# Substitutions in a minibinder against TsaE

A phenylalanine sits on a helix of TsaE, the tRNA threonylcarbamoyladenosine biosynthesis protein of a Marinimicrobia bacterium, offering its aromatic ring amid hydrophobic and acidic side chains. This surface is the site addressed here by a 63-residue minibinder. The structures and binding effects described are all computed predictions, and none is a measurement.

Target sequence: MSQVSRIAGQQLPARRNLNGRDAGPGAYINPLSLSKVEQITTSPEETRNLARDFASDLNSGDVLALSGDLGSGKTTFVQGLAVGLDITVNVVSPTFKLVNEFDGRLPLYHLDFYRIESASEVVALGIEHYLFGDGVTVIEWADRYPEVIPDDAIQIHFDVVSETERQITVEKPDLK

Starting binder: MKELILRIIRFLIALVDEATEEFEYEMDRRFGPRAPRLRKEGRRMLRLAHWRLRTAERFVEAA

Computed backbone of the complex, before any changes:
Amino acid sequence: MSQVSRIAGQQLPARRNLNGRDAGPGAYINPLSLSKVEQITTSPEETRNLARDFASDLNSGDVLALSGDLGSGKTTFVQGLAVGLDITVNVVSPTFKLVNEFDGRLPLYHLDFYRIESASEVVALGIEHYLFGDGVTVIEWADRYPEVIPDDAIQIHFDVVSETERQITVEKPDLK
Amino acid sequence: MKELILRIIRFLIALVDEATEEFEYEMDRRFGPRAPRLRKEGRRMLRLAHWRLRTAERFVEAA
Repeated sequence: MSQVSRIAGQQLPARRNLNGRDAGPGAYINPLSLSKVEQITTSPEETRNLARDFASDLNSGDVLALSGDLGSGKTTFVQGLAVGLDITVNVVSPTFKLVNEFDGRLPLYHLDFYRIESASEVVALGIEHYLFGDGVTVIEWADRYPEVIPDDAIQIHFDVVSETERQITVEKPDLK
Repeated sequence: MKELILRIIRFLIALVDEATEEFEYEMDRRFGPRAPRLRKEGRRMLRLAHWRLRTAERFVEAA
């Protein structure tokens, strides 16, 4: 894990908490805006294209924690990730099955916490196998059980701006 | 009891954090950009240890 600066303040890994100051471990002052990228898309196709391009930055072991309301573009984003990973099968949310696995340039583990009833249930399903495996883990409704999300997960939040517009916010814990 | 358990877990988390820092320092010092597989496997092991301890901490805090 990357090291953080302690020159001006103490390390606080809660980079998504905007009510006060960012605080995280490392060698730098952690204002939220430095680790946060926002984009607006105007169609599902734009959302898929954004995700496809984002997939080129992904490495084995990366975890993507998706949050946002129903219909905000989470599954559409995962479809784009799959295209960017050269996955040729159709991607649908695994809501009832909890996990879908796909083979591509990197394995993709697609999880959905929507129907999970407790954080203990997530652990009992063996999530660490995916989180620390050889692929990319993408979790819809990850904010339902933040207890089990690794501190170094990439946070992606989806906001509905209008009928056709979505705001997609990507927050990375540390730069590599 | 709960407080003692949390103290132990937090101490172990601190030990893993120190081990992670030392691992990164030694890998950089000894190999620079070389040995990417060894670096990847070590990071994975340390991430898993850290995740297990943080998850346990959060469960104890909620109990």

The binder initially meets the target through its second helix. Its Arg44, Arg47, Leu48 and Trp51 surround that phenylalanine, the target's Phe132, while Arg47, Arg52, Arg54 and Arg58 pair with target carboxylates. Each step alters the working design, meaning the best binder so far, and is compared with it.

## 1. E21K, K40E and R47M

With E21K, K40E and R47M, predicted affinity is far lower, and the starting binder remains the working design. The variant cannot be placed reliably on the target. Before the change, the binder's Lys40 hydrogen-bonds to the target's Ser60, and Arg47 lies against target Phe132 while forming a salt bridge with Asp152. Methionine cannot supply that charge, and the new glutamate may be unwelcome near an acidic surface. Glu21, on the first helix, has no stable contact to lose.

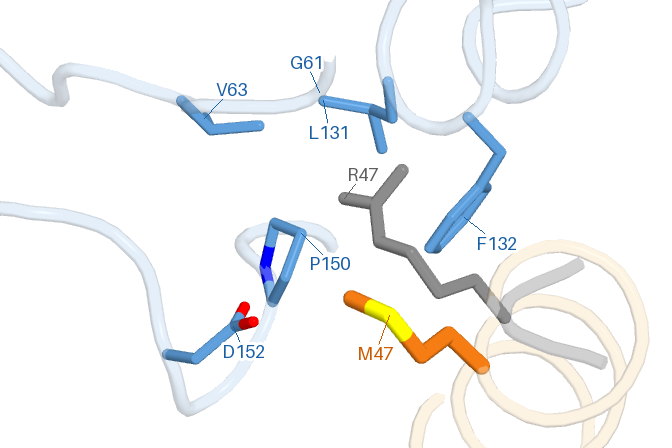
R47M near the target's Phe132 and Asp152, with the old side chain gray, the new one orange and target residues blue. In every panel, a dashed line is a polar contact in that particular model; the description keeps to bonds found in a majority of the models.

## 2. R47E and R52Y

R47E and R52Y are together predicted to impair binding severely, and are discarded. Again no dependable bound structure emerges. The binder's Arg47 and Arg52 had paired with the target's Asp152 and Glu128, respectively. Reversing one charge and neutralizing the other plausibly removes attraction and adds repulsion.

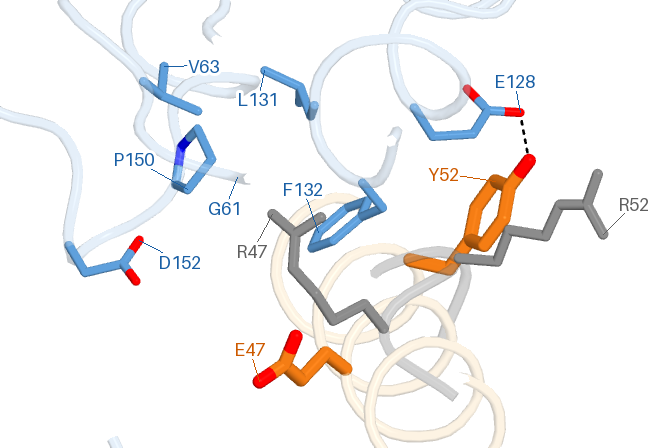
R47E and R52Y with the target's Glu128, Phe132 and Asp152.

## 3. K40E and R52Q

The variant carrying K40E and R52Q underperforms in silico and is set aside. Glu40 only grazes the target's Ser60, where lysine donated a hydrogen bond, and neutral Gln52 gives up the salt bridge to target Glu128. Either loss could contribute, and both substitutions make the binder less positive opposite an acidic site.

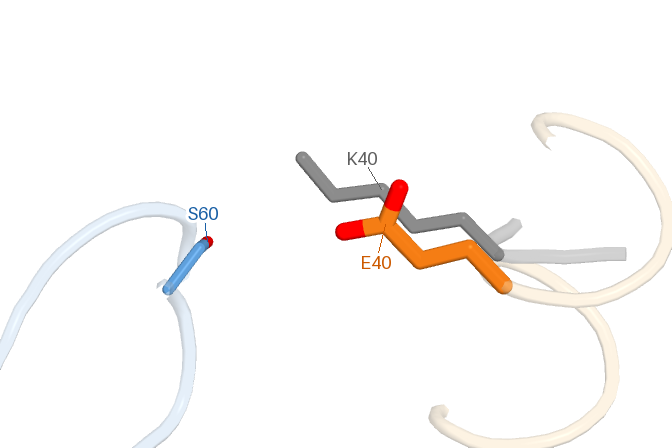
K40E beside the target's Ser60.

## 4. H50R and A62Q

Predicted binding is improved by H50R and A62Q, which enter the working design. The binder's His50 hardly reached the target's Asp151, whereas the longer, positively charged arginine forms a salt bridge with it. Near the end of the helix, Ala62 made no lasting contact, but glutamine rests against target Glu147 and hydrogen-bonds to it. Both positions gain an interaction, so the credit cannot be divided.

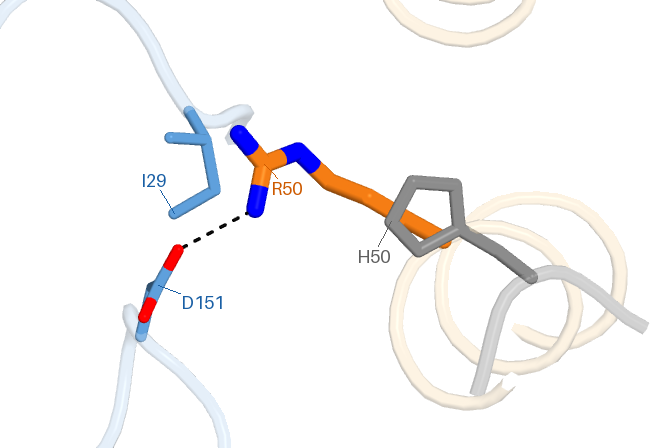
H50R with the target's Ile29 and Asp151.

## 5. E24Q, R47N and F59V

After E24Q, R47N and F59V, the design is expected to be a much weaker binder, and none is kept. Asn47 still touches the target's Phe132 but loses the salt bridge to Asp152. Val59 appears too short for the patch formed by target Ala119, Val123 and Glu147, which phenylalanine covered. The binder shifts, and its Gln62 parts from Glu147. Position 24 is free of stable contacts with either side chain.

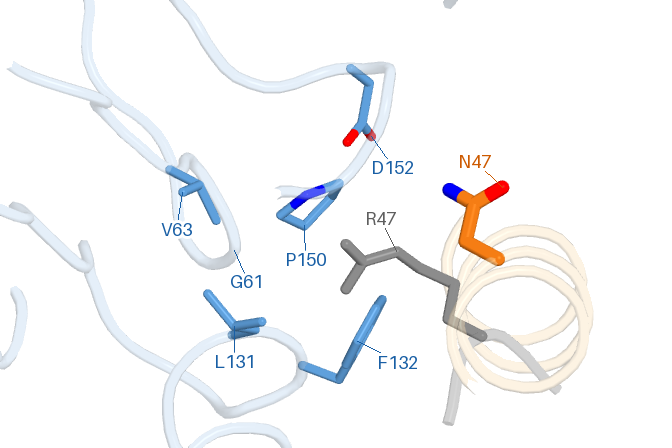
R47N near the target's Phe132 and Asp152.

## 6. K40F and R44Q

The combination of K40F and R44Q outperforms the working design in silico and replaces it. Phe40 trades lysine's hydrogen bond for close contact with the target's Ser60 and Asp134. Gln44 stays against target Phe132 and hydrogen-bonds to the backbone of both Phe132 and Gly133, where arginine bonded only to the former. The binder also settles differently, with its Arg47 gaining hydrogen bonds to the target backbone at Gly61 and Leu131. Since these substitutions remove positive charge, local fit seems to matter more here than net charge.

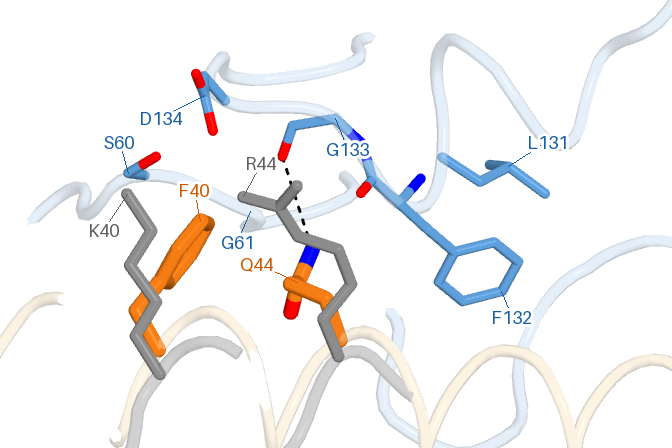
R44Q and K40F with the target's Ser60, Phe132, Gly133 and Asp134.

## 7. F40Q and T55M

F40Q with T55M gives lower predicted affinity, so the working design stands. Gln40 keeps contact with the target's Ser60 but not Asp134. Met55 presses against target Val148, which threonine only brushed, yet the binder's Trp51 loses its packing against that valine and Arg58 loses backbone hydrogen bonds to target Pro146 and Ile149. The larger side chain may be crowding its neighbors, although the loss of the ring at position 40 could also be responsible.

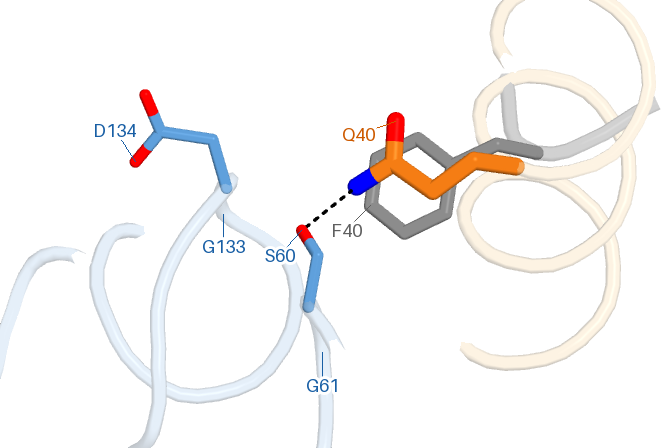
F40Q beside the target's Ser60 and Asp134.

## 8. L48A, T55V and V60L

L48A, T55V and V60L are predicted to improve binding, and all are carried forward. Ala48 retains contact with the target's Phe132 while giving up leucine's contact with Glu128. Val55, like threonine, merely skims target Val123, Glu147 and Val148, and the binder's Leu60, like the valine before it, has no regular partner. Elsewhere, Phe59 gains contact with target Ser120. These small changes do not clearly explain the gain, though alanine and leucine both favor helices and may steady the binder.

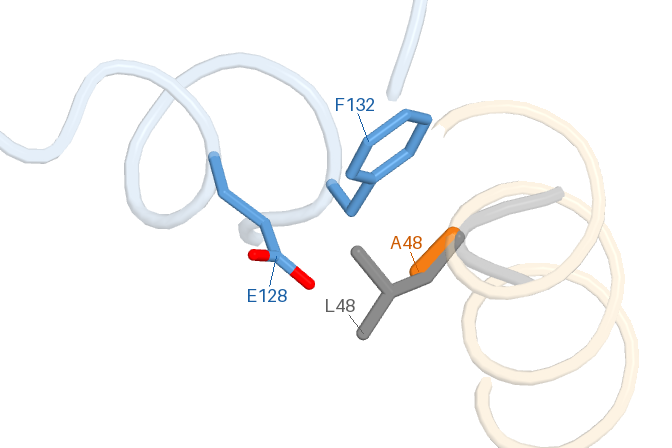
L48A next to the target's Glu128 and Phe132.

## 9. F11Y, E21A and E22A

Predicted binding is essentially unchanged by F11Y, E21A and E22A, and they are not adopted. All lie on the binder's first helix and make no persistent contact with the target before or after.

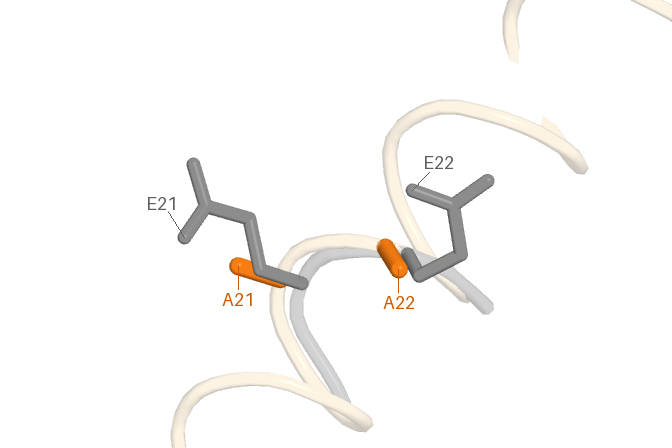
E21A and E22A, with no target residue close enough to be drawn.

## 10. E22A, P33G and E41R

A variant with E22A, P33G and E41R performs about as well in silico as the working design, which stays. These positions lie in the first helix, the connecting loop and the second helix, respectively, and none engages the target in either form. Added positive charge appears to achieve little without a partner.

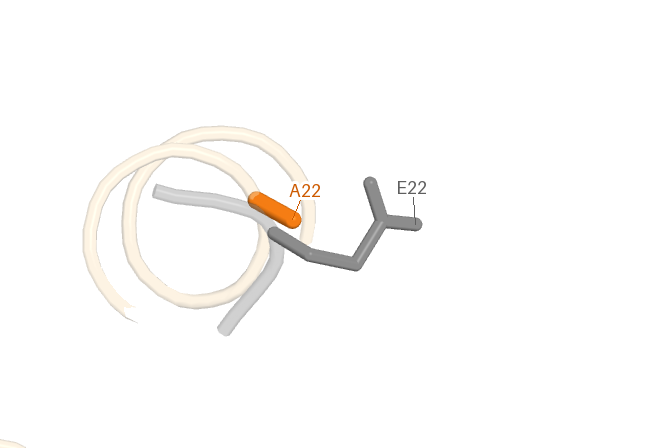
E22A, with no target residue near enough to show.

## 11. R7A and F11Y

R7A and F11Y leave predicted affinity about level and are not retained. Removing a charge and adding a hydroxyl on the first helix neither makes nor breaks a stable contact with the target.

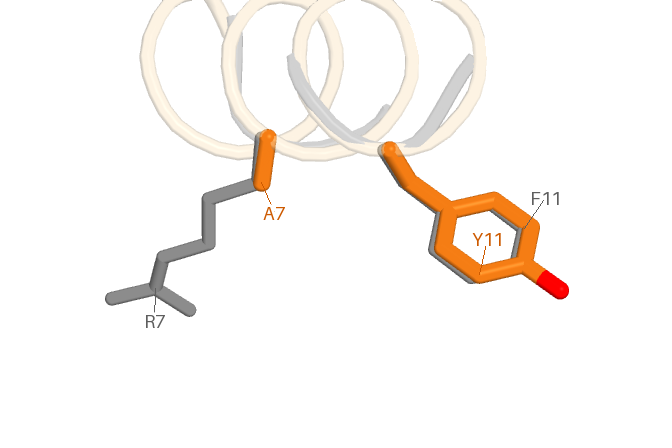
R7A and F11Y, with no target residue within drawing range.

## 12. F11Y and E22A

With F11Y and E22A, the design is expected to bind much as before, so the working design is unaltered. As in step 9, both positions stay out of the interface.

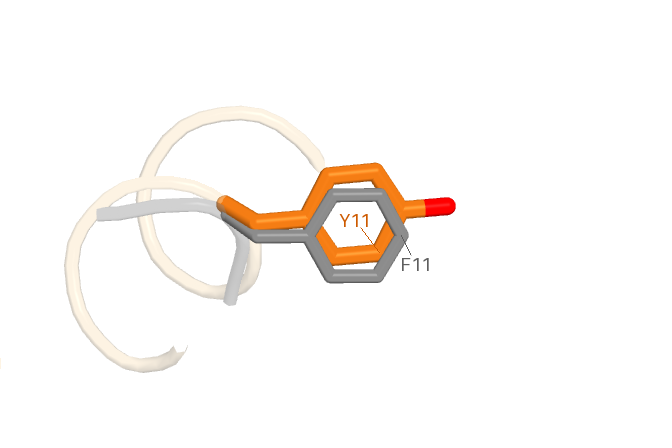
F11Y, with no target residue close enough to appear.

## 13. A48K and F59D

Predicted binding is reduced by A48K and F59D, and the pair is dropped. Lys48 touches the target's Phe132, as alanine did, but finds no salt bridge. Asp59 abandons phenylalanine's contacts with target Ala119, Ser120 and Glu147, and the binder's Gln62 also disengages from Glu147. A short, negative side chain is probably a poor match for a partly nonpolar patch bordered by glutamate.

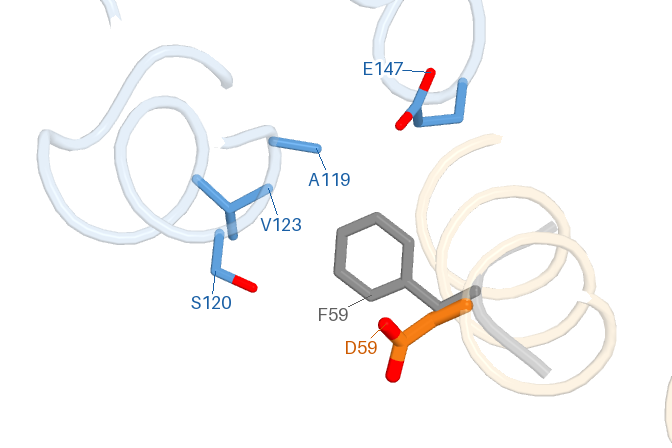
F59D with the target's Ala119, Ser120, Val123 and Glu147.

## 14. Q44L, R47H and R58K

Q44L, R47H and R58K underperform by a wide margin in silico and are rejected. Leucine's side chain cannot make Gln44's hydrogen bonds to the target backbone, and it only skirts target His129 and Phe132. His47 stays on Phe132 but loses the links to target Gly61 and Asp152. Lys58 preserves the salt bridge to target Asp151 and the backbone bond to Ile149, but not those to Pro146 and Glu147, consistent with lysine having fewer donor groups than arginine. The binder shifts, exchanging some contacts at Phe40, Ala48 and Trp51 for others.

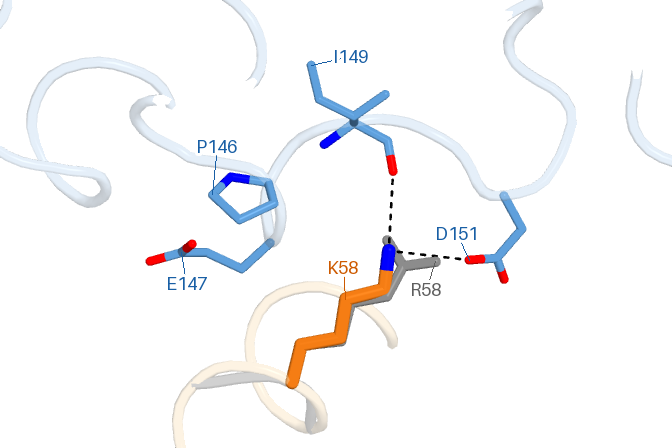
R58K with the target's Pro146, Glu147, Ile149 and Asp151, the old binder laid onto the new pose.

## 15. F11Y and E21A

F11Y and E21A make no appreciable difference to predicted binding and are left out. Neither first-helix position holds a contact with the target, whichever side chain it carries.

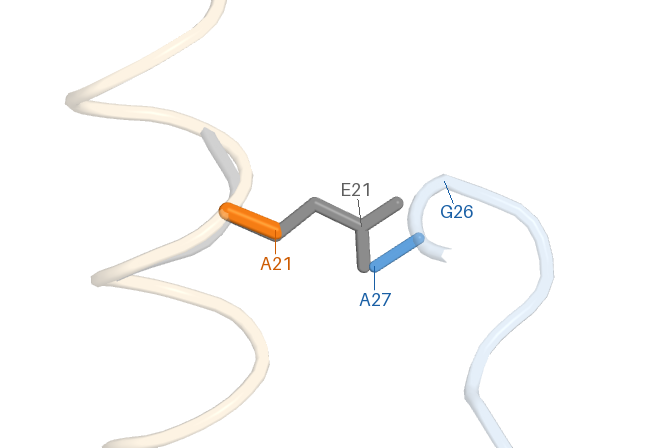
E21A with the target's Gly26 and Ala27, the old binder laid onto the new pose.

## 16. I8E and E22A

Predicted affinity is about the same with I8E and E22A, and the working design is kept. Even swapping a hydrophobic side chain for an acidic one has little apparent effect, presumably because both positions lie outside the interface.

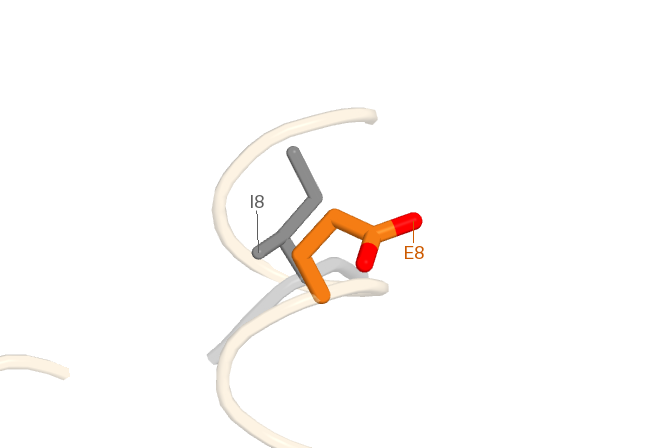
I8E, with no target residue near enough to be drawn.

## 17. A48M, R52N and F59W

A48M, R52N and F59W yield what is expected to be a weaker binder, and are not taken further. Met48 adds contact with the target's Glu128, but Asn52 forfeits the salt bridge to it. Trp59 keeps target Ala119 and Ser120 and reaches Val123 in place of Glu147, against which the binder's Gln62 also stops packing. The added bulk does not appear to compensate for these losses.

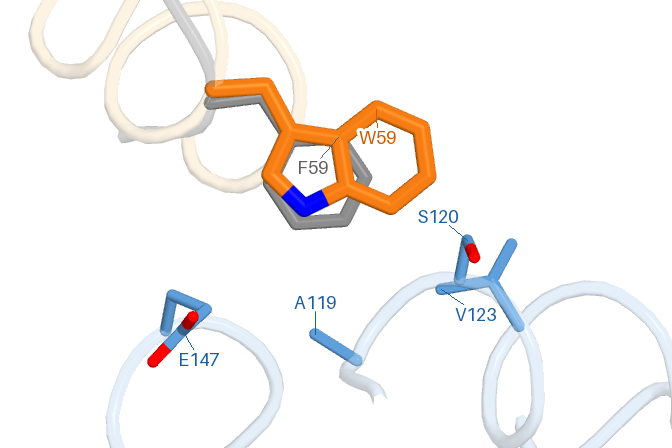
F59W among the target's Ala119, Ser120, Val123 and Glu147.

## 18. R47W, V55I and R58M

R47W, V55I and R58M are predicted to impair binding greatly, and the working design stands. No trustworthy placement is obtained. The binder's Arg47 and Arg58 had joined salt bridges, to the target's Asp152 and Asp151, with hydrogen bonds to its backbone, and uncharged, largely nonpolar replacements are unlikely to reproduce this. Isoleucine slightly enlarges position 55, previously in only marginal contact.

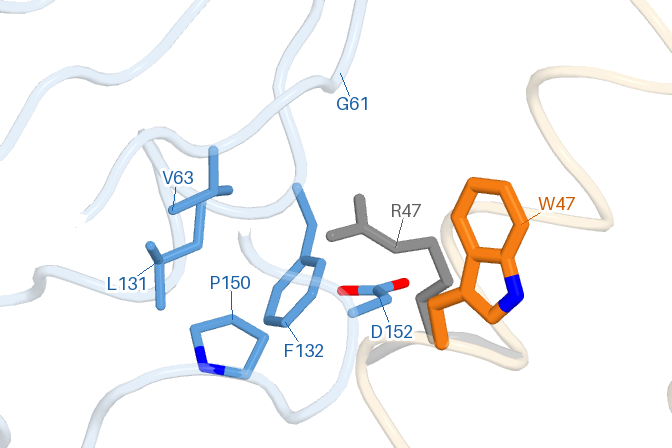
R47W near the target's Gly61, Phe132 and Asp152, the variant laid onto the earlier design's pose.

## 19. R47M, A48R and R50W

Predicted affinity is much lower with R47M, A48R and R50W, which are discarded. Met47 remains against the target's Phe132 without the bonds to Gly61 and Asp152, and Trp50 touches target Asp151 without a salt bridge. The binder's Phe40 and Arg58 also lose their contacts with target Asp134 and Pro146, respectively. Arg48 forms a new salt bridge to target Glu128 and Phe59 reaches Val123, but these gains apparently fall well short of offsetting the losses.

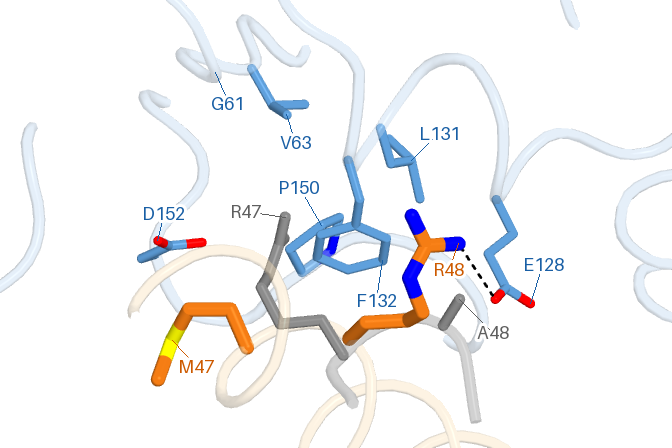
R47M and A48R with the target's Glu128, Phe132 and Asp152.

## The final design and what the target favors

The best design is that of step 8, carrying K40F, R44Q, L48A, H50R, T55V, V60L and A62Q. Its interface is modelled with confidence, and its predicted affinity is far higher than that of the starting binder.

Final binder: MKELILRIIRFLIALVDEATEEFEYEMDRRFGPRAPRLRFEGRQMLRAARWRLRVAERFLEQA

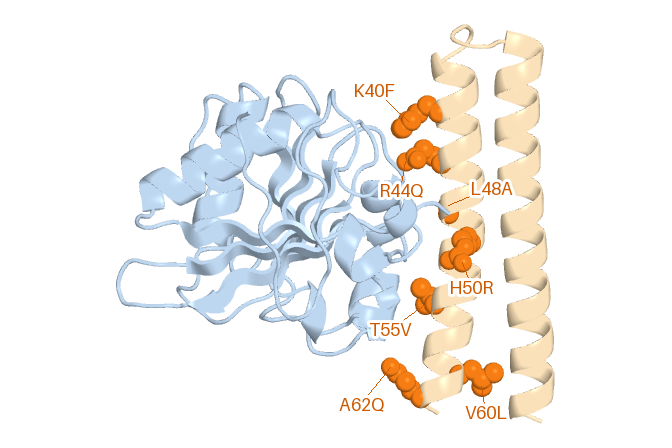
The final complex, with the target pale blue, the binder pale orange and side chains that differ from the start shown as orange spheres.

The predictions favor a helix with an aromatic center flanked by well-placed arginines. The binder's Trp51, never varied, lies against the target's Ile127, Glu128, Leu131, Phe132, Val148 and Pro150. Arg47 has the strongest support, since every large drop in predicted binding involves replacing it, although never alone. Its length and charge appear to let it span target Phe132, Asp152 and the Gly61 backbone. Binder arginines at 50, 54 and 58 meet target Asp151, with Arg58 also gripping the nearby backbone, and Arg52 meets Glu128.

Toward the ends of the interface, the favored binder residues are phenylalanine at 40 and 59 for packing, and glutamine at 44 and 62 for hydrogen bonds to the target backbone and Glu147, respectively. Modest side chains, alanine and valine, suffice at 48 and 55. With the caveat that substitutions were always tested in groups, the predictions argue against adding acidic residues to the binding face, replacing paired arginines, or exchanging either phenylalanine, and they show little to gain from the first-helix positions tried.